The target is a glycosyl transferase from Bacillota.

Target sequence: MDNIKTFFKNQKEAAEAINYIIDSYWEDRIDEKNMIELLKGIMRNNDSLIFKDNEFVTLLKQKCGKRRLEIALKIKEQM

Starting nanobody, numbered sequentially along the chain: QLQLVESGGGLVQPGGSLRLSCAASGFIFSDKALAWVRQPHGKGLEYIATIWPLINLKWYSDSVKGRFTISRDNAKNTLYLQMNSLKPEDTAMYYCARLRKYGRRFIIDYKGQGTQVTVSS

Predicted complex (target, then binder):
């Protein structure tokens, strides 16, 4: 997972990156610790794209789906 | 040697509470997802709660959601199940289980000996 971009222009690219990282964990390409570190970086660096009023924005809810966002939310709670 | 040793079971009245513990040894506890599963007499195993290794993401079956709480203490290598508002239907042998990841799912790769919980008037 080297060289993963952590600053994104728009919500679609942020959602795709989140999906890619979580899918990589599900496919055993990265471990849980690496997934946590990468997702923290994305959420920290793109806060205004990802969140509005302490909720995931609608496009992320639609593109990432409930299960991926449960994982991301739990990680954000540990930030 | 890999061990999972459950304790804290017993006889309790409906509406009561119990706290189950599972002492783990012989593996790196913090690396593994864990579960509580139960088996009512003469019936199959039912997954009731799971917990992730590091982020502690939890899942509960509908039969126990809102009443039971799974938790883990990685420093003590111990898994817990807080059981509140117990019902006669909760009567079963309760097992601690170690899980391994299989894609999006966790599956049992080792199960302890169990502790009996009996909910009766």
């Amino acid at each position: 997972m080297d060289n993963i971009k952590t600053f994104f222009k728009n919500q679609k690219e942020a959602a795709e990156a989140i999906n890619y990282i979580i899918d990589s964990y599900w496919e055993d390409r990265i471990d849980e610790k690496n997934m946590i570190e990468l997702l923290k970086g994305i959420m920290r660096n793109n806060d205004s794209l990802i969140f509005k009023d302490n909720e995931f924005v609608t496009l992320l809810k639609q593109k990432c789906g409930k299960r991926r966002l449960e994982i991301a939310l739990k990680i954000k709670e540990q930030m | 040697q890999l061990q999972l040793v459950e304790s804290g079971g017993g006889l309790v009245q409906p509406g009561g509470s119990l706290r189950l513990s599972c002492a783990a040894s012989g593996f790196i506890f913090s690396d593994k997802a864990l579960a509580w599963v139960r088996q009512p007499h003469g019936k199959g195993l039912e997954y009731i709660a799971t917990i992730w290794p590091l982020i502690n993401l939890k899942w509960y079956s509908d039969s126990v959601k809102g009443r039971f709480t799974i938790s883990r203490d990685n420093a003590k290598n111990t898994l817990y199940l807080q059981m509140n508002s117990l019902k006669p239907e909760d009567t079963a042998m309760y097992y601690c289980a170690r899980l391994r990841k299989y894609g999006r799912r966790f599956i049992i790769d080792y199960k302890g000996q169990g502790t009996q919980v009996t909910v009766s008037s």

All structures and changes in binding described here were computed, and none was checked by measurement.

The first variant carried L57Y in the binder's CDR2, where the leucine only grazed target residues E70, I71 and K74. For predicted binding, this was a regression from the starting design. The tyrosine hydrogen-bonded to E70 and lay against E70 and K74, but no longer reached I71. A polar ring may suit that spot less well than an aliphatic chain.

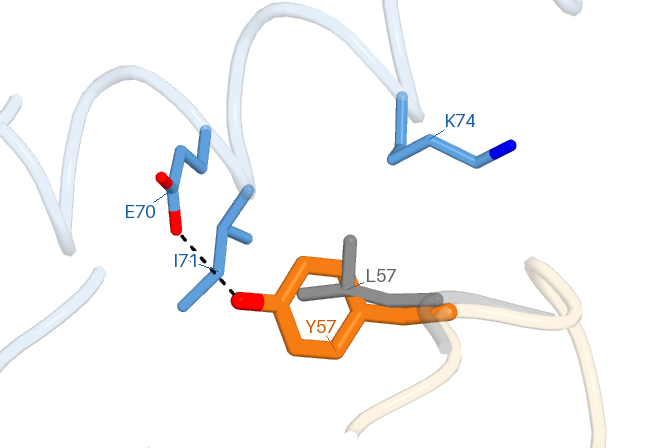
L57Y beside target E70, I71 and K74, with the old side chain in gray, the new one in orange and target residues in blue. In every panel, a dashed line is a polar contact in that particular model; the discussion ignores those that don't recur across predictions.

Next, I55F and N56D were made together. Binder I55 had rested on target I36, K74 and I75, with a backbone hydrogen bond to E32, while N56 just brushed K74. Set against the running best, still the starting design, the variant was predicted to bind far worse. It could not be placed on the target with confidence. The ring may have been too bulky, but its effect cannot be separated from the aspartate's.

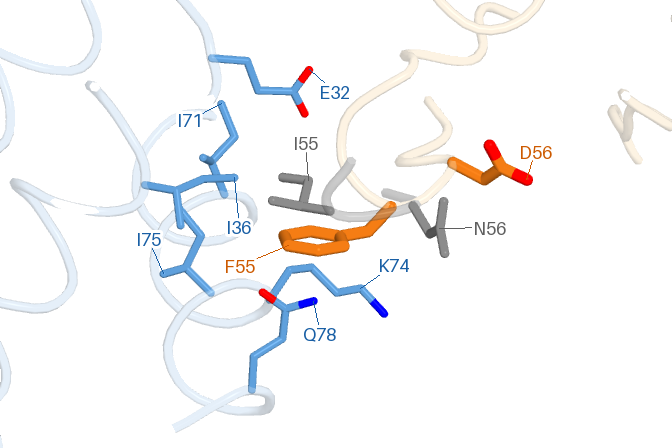
I55F and N56D with target E32, I36, I71, K74, I75 and Q78.

L57A cut back the leucine that lightly touched target E70, I71 and K74. The binder's modelled hold became much weaker, and no reliable pose emerged. The leucine apparently mattered more than its light contacts suggested, perhaps by covering the helix surface or supporting CDR2.

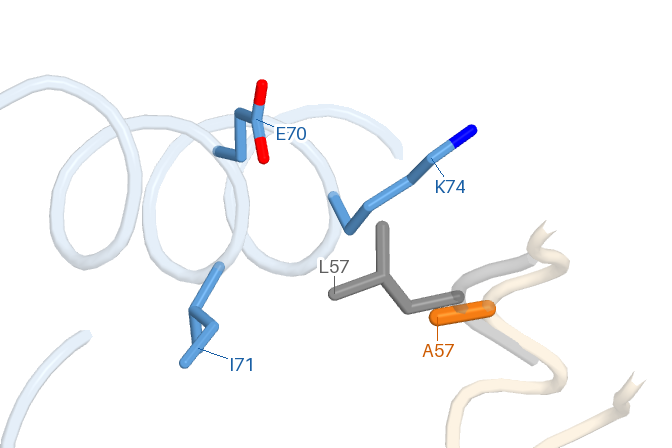
L57A facing target E70, I71 and K74.

N56L replaced the CDR2 asparagine that skimmed target K74. The prediction was a large improvement, and this variant became the running best. The leucine itself still hardly touched K74, but elsewhere binder W52 gained packing against target W26, I55 reached target I71, and R104 formed a salt bridge with target D23. The benefit therefore looked indirect, as though the loop settled better without the asparagine.

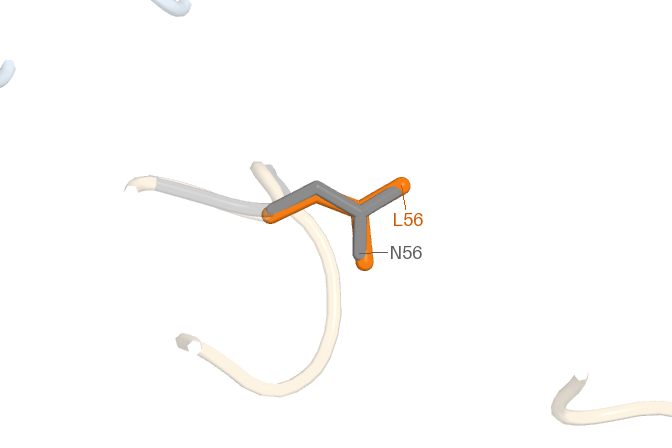
N56L, with no target residue near enough to be drawn.

On that background, F106L removed a CDR3 ring that had leaned on target W26. Compared with the running best, predicted binding was inferior. The leucine made no lasting contact, binder W52 and K101 also came off W26, and the bridge from R104 to target D23 was lost. The phenylalanine probably helped organize several side chains around the target's tryptophan.

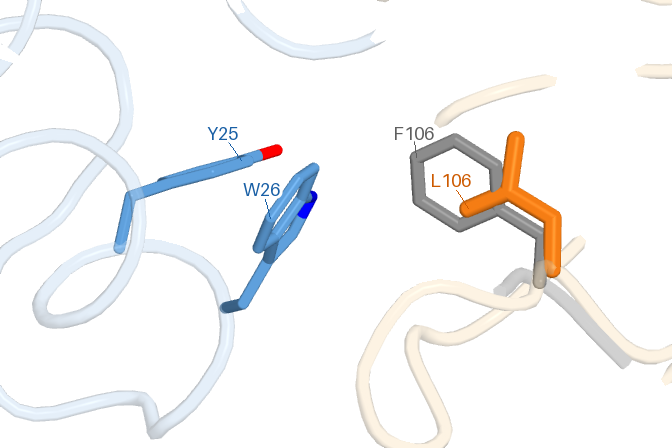
F106L near target Y25 and W26.

I55N was then paired with R105G in CDR3. The isoleucine had sat among target I36, I71, K74 and I75, with backbone hydrogen bonds to E32 and Q78, whereas R105 scarcely met target W26. The computed hold on the target was far weaker, and there was no trustworthy pose to inspect. A polar amide in a greasy site is a plausible cause, although the glycine could also have loosened CDR3.

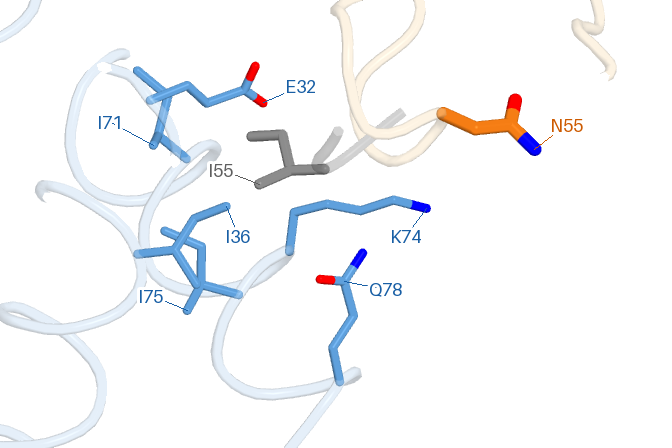
I55N laid onto the earlier design's pose, with target E32, I36, I71, K74, I75 and Q78.

W52F changed the CDR2 tryptophan that lay against target Y25, W26 and I71. This was a severe predicted regression from the running best, with no dependable placement of the binder. The indole had spanned two helical stretches of the target, and a single ring was presumably too small to do the same.

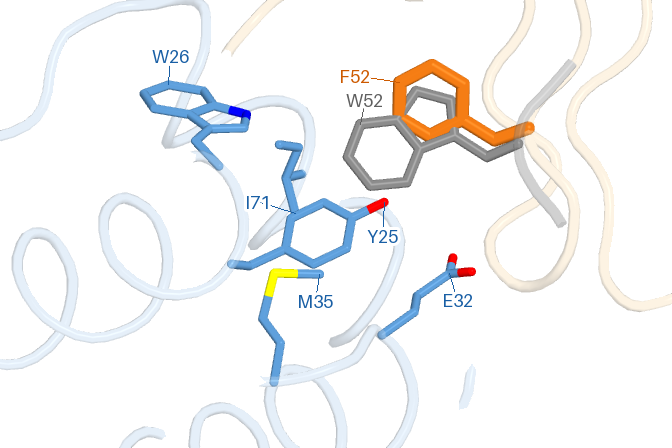
W52F among target Y25, W26, E32, M35 and I71.

I55R altered only the isoleucine nestled among target I36, I71, K74 and I75. Beside the running best, its expected binding was far inferior, and again the model gave no convincing complex. Here the loss belonged to position 55 alone. A long, positive side chain probably fitted poorly among isoleucines and next to a lysine.

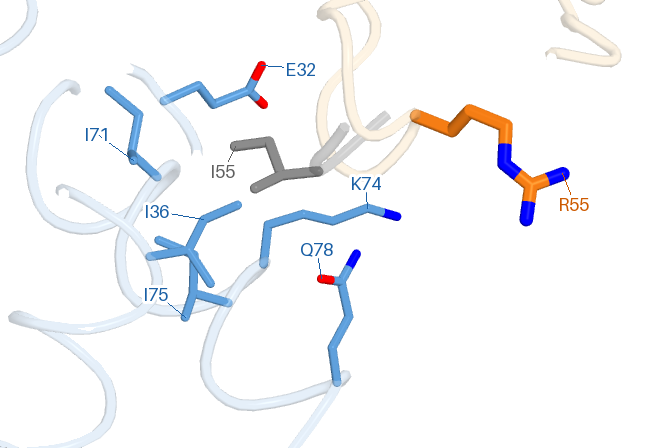
I55R laid onto the earlier design's pose, with target E32, I36, I71, K74, I75 and Q78.

L57R replaced a leucine that, in the running best, was now well seated on target E70, I71 and K74. The predicted grip was much weaker. The arginine formed a salt bridge with E70 but gave up the packing. Binder I55 traded target I71 for Q78, W52 and K101 left target W26, and R104 came close to the like charge of target R67. One ion pair seemingly could not repay the lost nonpolar contact.

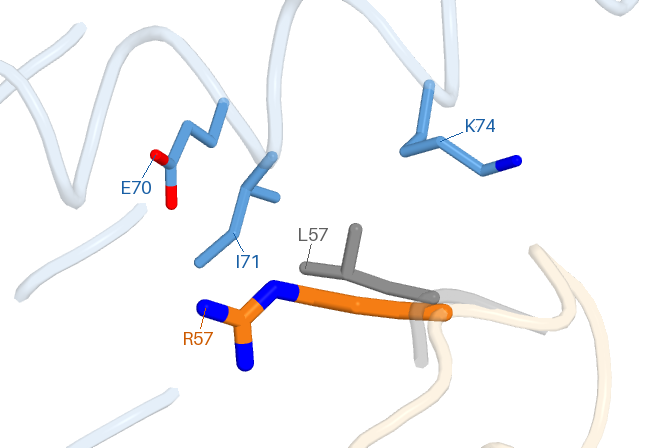
L57R alongside target E70, I71 and K74.

I28T in CDR1 was combined with P53A in CDR2. Binder I28 had no persistent contact with the target, while P53 pressed against target E32. The calculation showed a large step back from the running best. T28 remained out of contact, A53 only grazed E32, and packing on target W26 and I71 thinned. Losing the proline's rigidity may have unsettled CDR2, though an indirect effect of I28T cannot be excluded.

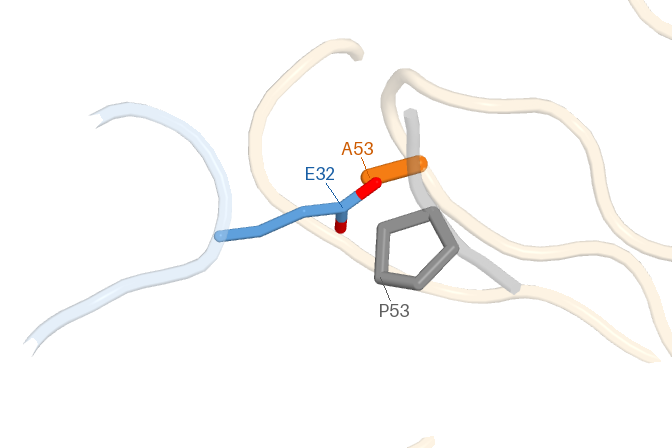
P53A next to target E32.

I55V took one carbon from the side chain lodged against target I36, I71, K74 and I75. Predicted binding was practically indistinguishable from that of the running best, which was retained. Valine kept the backbone hydrogen bonds to target E32 and Q78 and most of the packing, exchanging I71 for E32. Elsewhere, new hydrogen bonds accompanied some lost contacts. A compact, branched hydrophobe seemed to be what this site required.

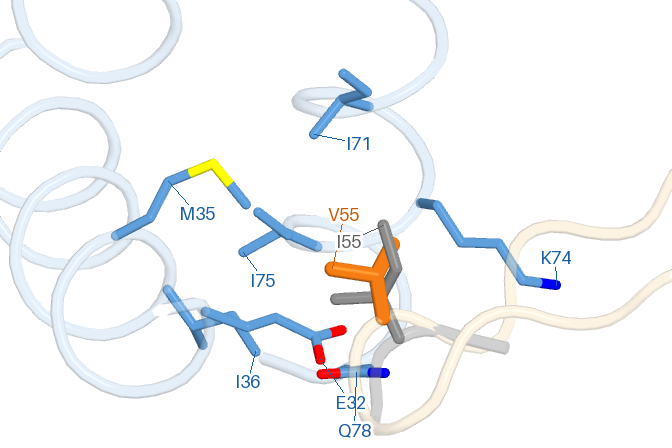
I55V with target E32, M35, I36, I71, K74, I75 and Q78.

L57M came together with K101N. Binder L57 had covered target E70, I71 and K74, and K101 in CDR3 had lain along target Y25 and W26 while pairing with D28. The modelled hold was essentially unchanged, and neither mutation was kept. Methionine still covered I71 and K74, and asparagine lost the salt bridge but packed against Y25 and hydrogen-bonded to its backbone. Both looked like workable substitutes despite some lost packing nearby, unless opposing effects cancelled.

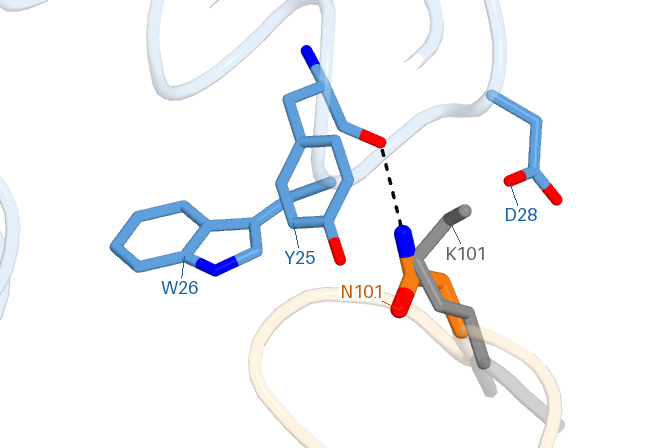
K101N near target Y25, W26 and D28.

L34M changed a residue at the end of CDR1 that made no regular contact with the target. It was a predicted improvement and was carried forward into the running best. The methionine stayed out of the interface too, so the contacts do not explain the gain. This position usually points into the nanobody core, where it might influence how the loops sit.

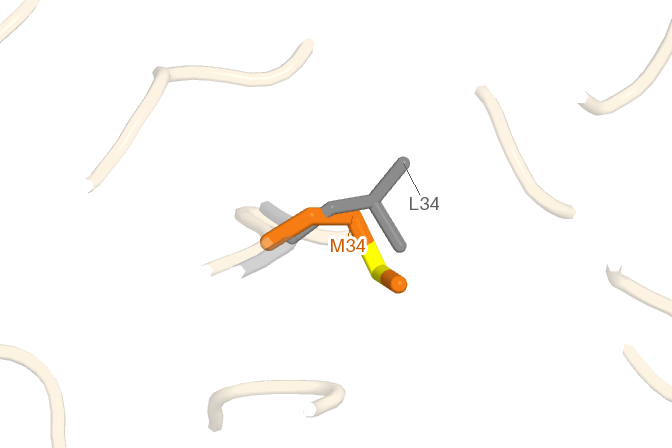
L34M, with no target residue within drawing range.

L57D put a short acid in place of the leucine resting on target E70, I71 and K74. Against the new running best, computed binding was far poorer. The aspartate merely brushed K74, binder W52 left target W26, and backbone hydrogen bonds to target Q78 and R67 disappeared. Lost hydrophobic cover was the likely cause, possibly compounded by repulsion from E70.

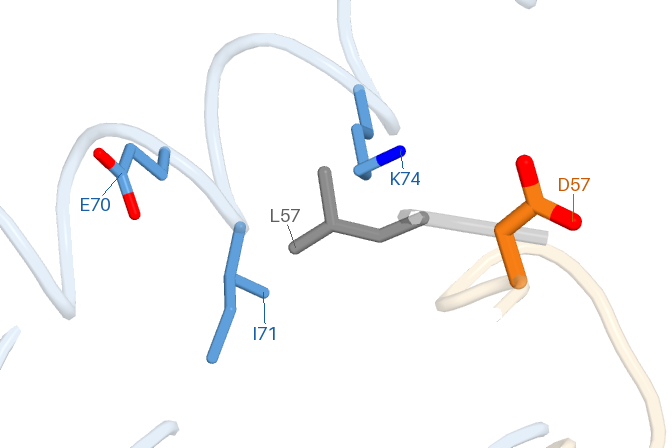
L57D opposite target E70, I71 and K74.

R105E reversed the charge of a CDR3 residue in glancing contact with target W26 and R67. The binder was predicted to hold more weakly. The glutamate did form a salt bridge with R67, but binder W52 and K101 lost their packing on W26, and L57 lost target I71. The new pairing may have drawn the binder away from a better seat.

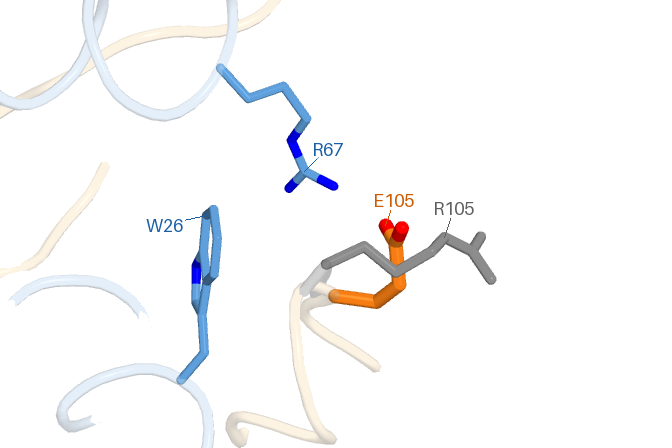
R105E beside target W26 and R67.

L56E and R104Y were introduced together. Binder L56 had only skimmed target K74, while R104 lay on target W26, made a backbone hydrogen bond to R67 and sat near the positive R68. The pair improved predicted binding and gave the new running best. E56 remained peripheral. Y104 kept the W26 and R67 contacts, added packing on target D23 and E27, and hydrogen-bonded to E27. Broader contact and relief of charge repulsion could explain the gain, but neither mutation was tested alone.

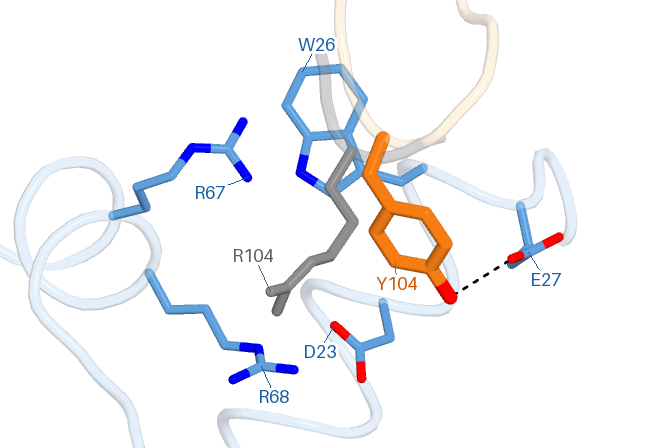
R104Y with target D23, W26, E27, R67 and R68.

L54F enlarged the CDR2 leucine that lay across target E32, K33 and I36, with a backbone hydrogen bond to E32. Set against the running best, its predicted binding was greatly inferior. Phenylalanine retained the E32 and K33 contacts and added a backbone hydrogen bond to target Q78, but lost I36. The flat ring probably could not follow the helix surface as leucine had.

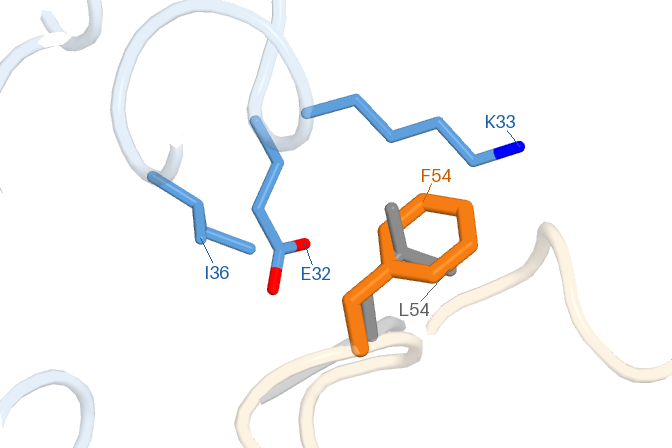
L54F against target E32, K33 and I36.

K101R and R105S both fell in CDR3. K101 had packed against target Y25 and W26, bonded to the Y25 backbone and paired with D28, while R105 just reached W26. The expected hold was about the same, so the running best stood. R101 preserved the lysine's contacts and added a hydrogen bond to the backbone of target I30, and S105 grazed target W26 and R67. A conservative swap and a peripheral one apparently left the essentials intact.

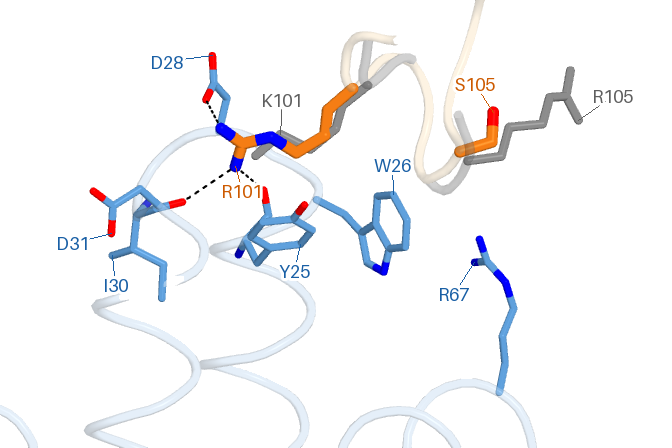
K101R and R105S with target Y25, W26, D28, I30, D31 and R67.

The best design overall differed from the start by L34M, N56E (by way of leucine) and R104Y. It was predicted to bind far better than the start, with a confidently modelled interface.

Final sequence: QLQLVESGGGLVQPGGSLRLSCAASGFIFSDKAMAWVRQPHGKGLEYIATIWPLIELKWYSDSVKGRFTISRDNAKNTLYLQMNSLKPEDTAMYYCARLRKYGYRFIIDYKGQGTQVTVSS

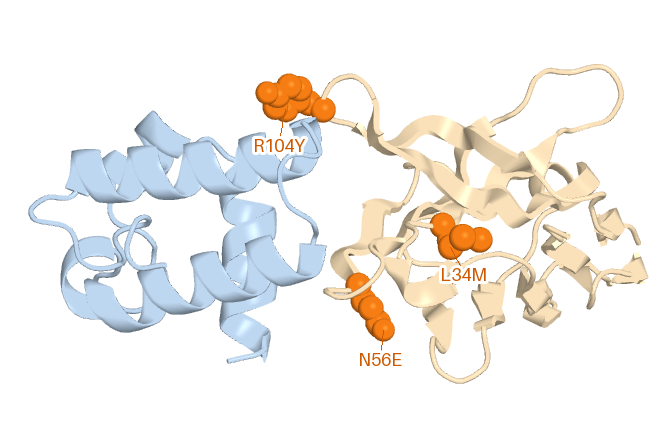
The whole final complex, with the target in pale blue, the binder in pale orange and side chains that differ from the start as orange spheres.

Taken together, the predictions favored a closely fitted hydrophobic CDR2 against the target's helices. That meant tryptophan at binder position 52 to span target Y25, W26 and I71, leucine at 54 to reach target I36, and isoleucine or valine at 55 against target I36, K74 and I75. Position 57 did best with leucine, or possibly methionine, over target I71 and K74. Proline at 53 looked worth keeping, although it was changed only in a pair. At 56, leucine did much better than asparagine, and glutamate served alongside Y104. Away from the interface, methionine was preferred at 34.

In CDR3, the predictions favored surrounding target W26 with phenylalanine at binder position 106, tyrosine at 104 as tested with E56, and lysine or arginine at 101, whose salt bridge to target D28 may be dispensable. They argued against shrinking W52, L57 or F106, putting rings at 54 or 57, and placing charge at 55 or 57. Above all, they disfavored gaining a salt bridge or hydrogen bond at the expense of substantial packing on target W26, I36 and I71.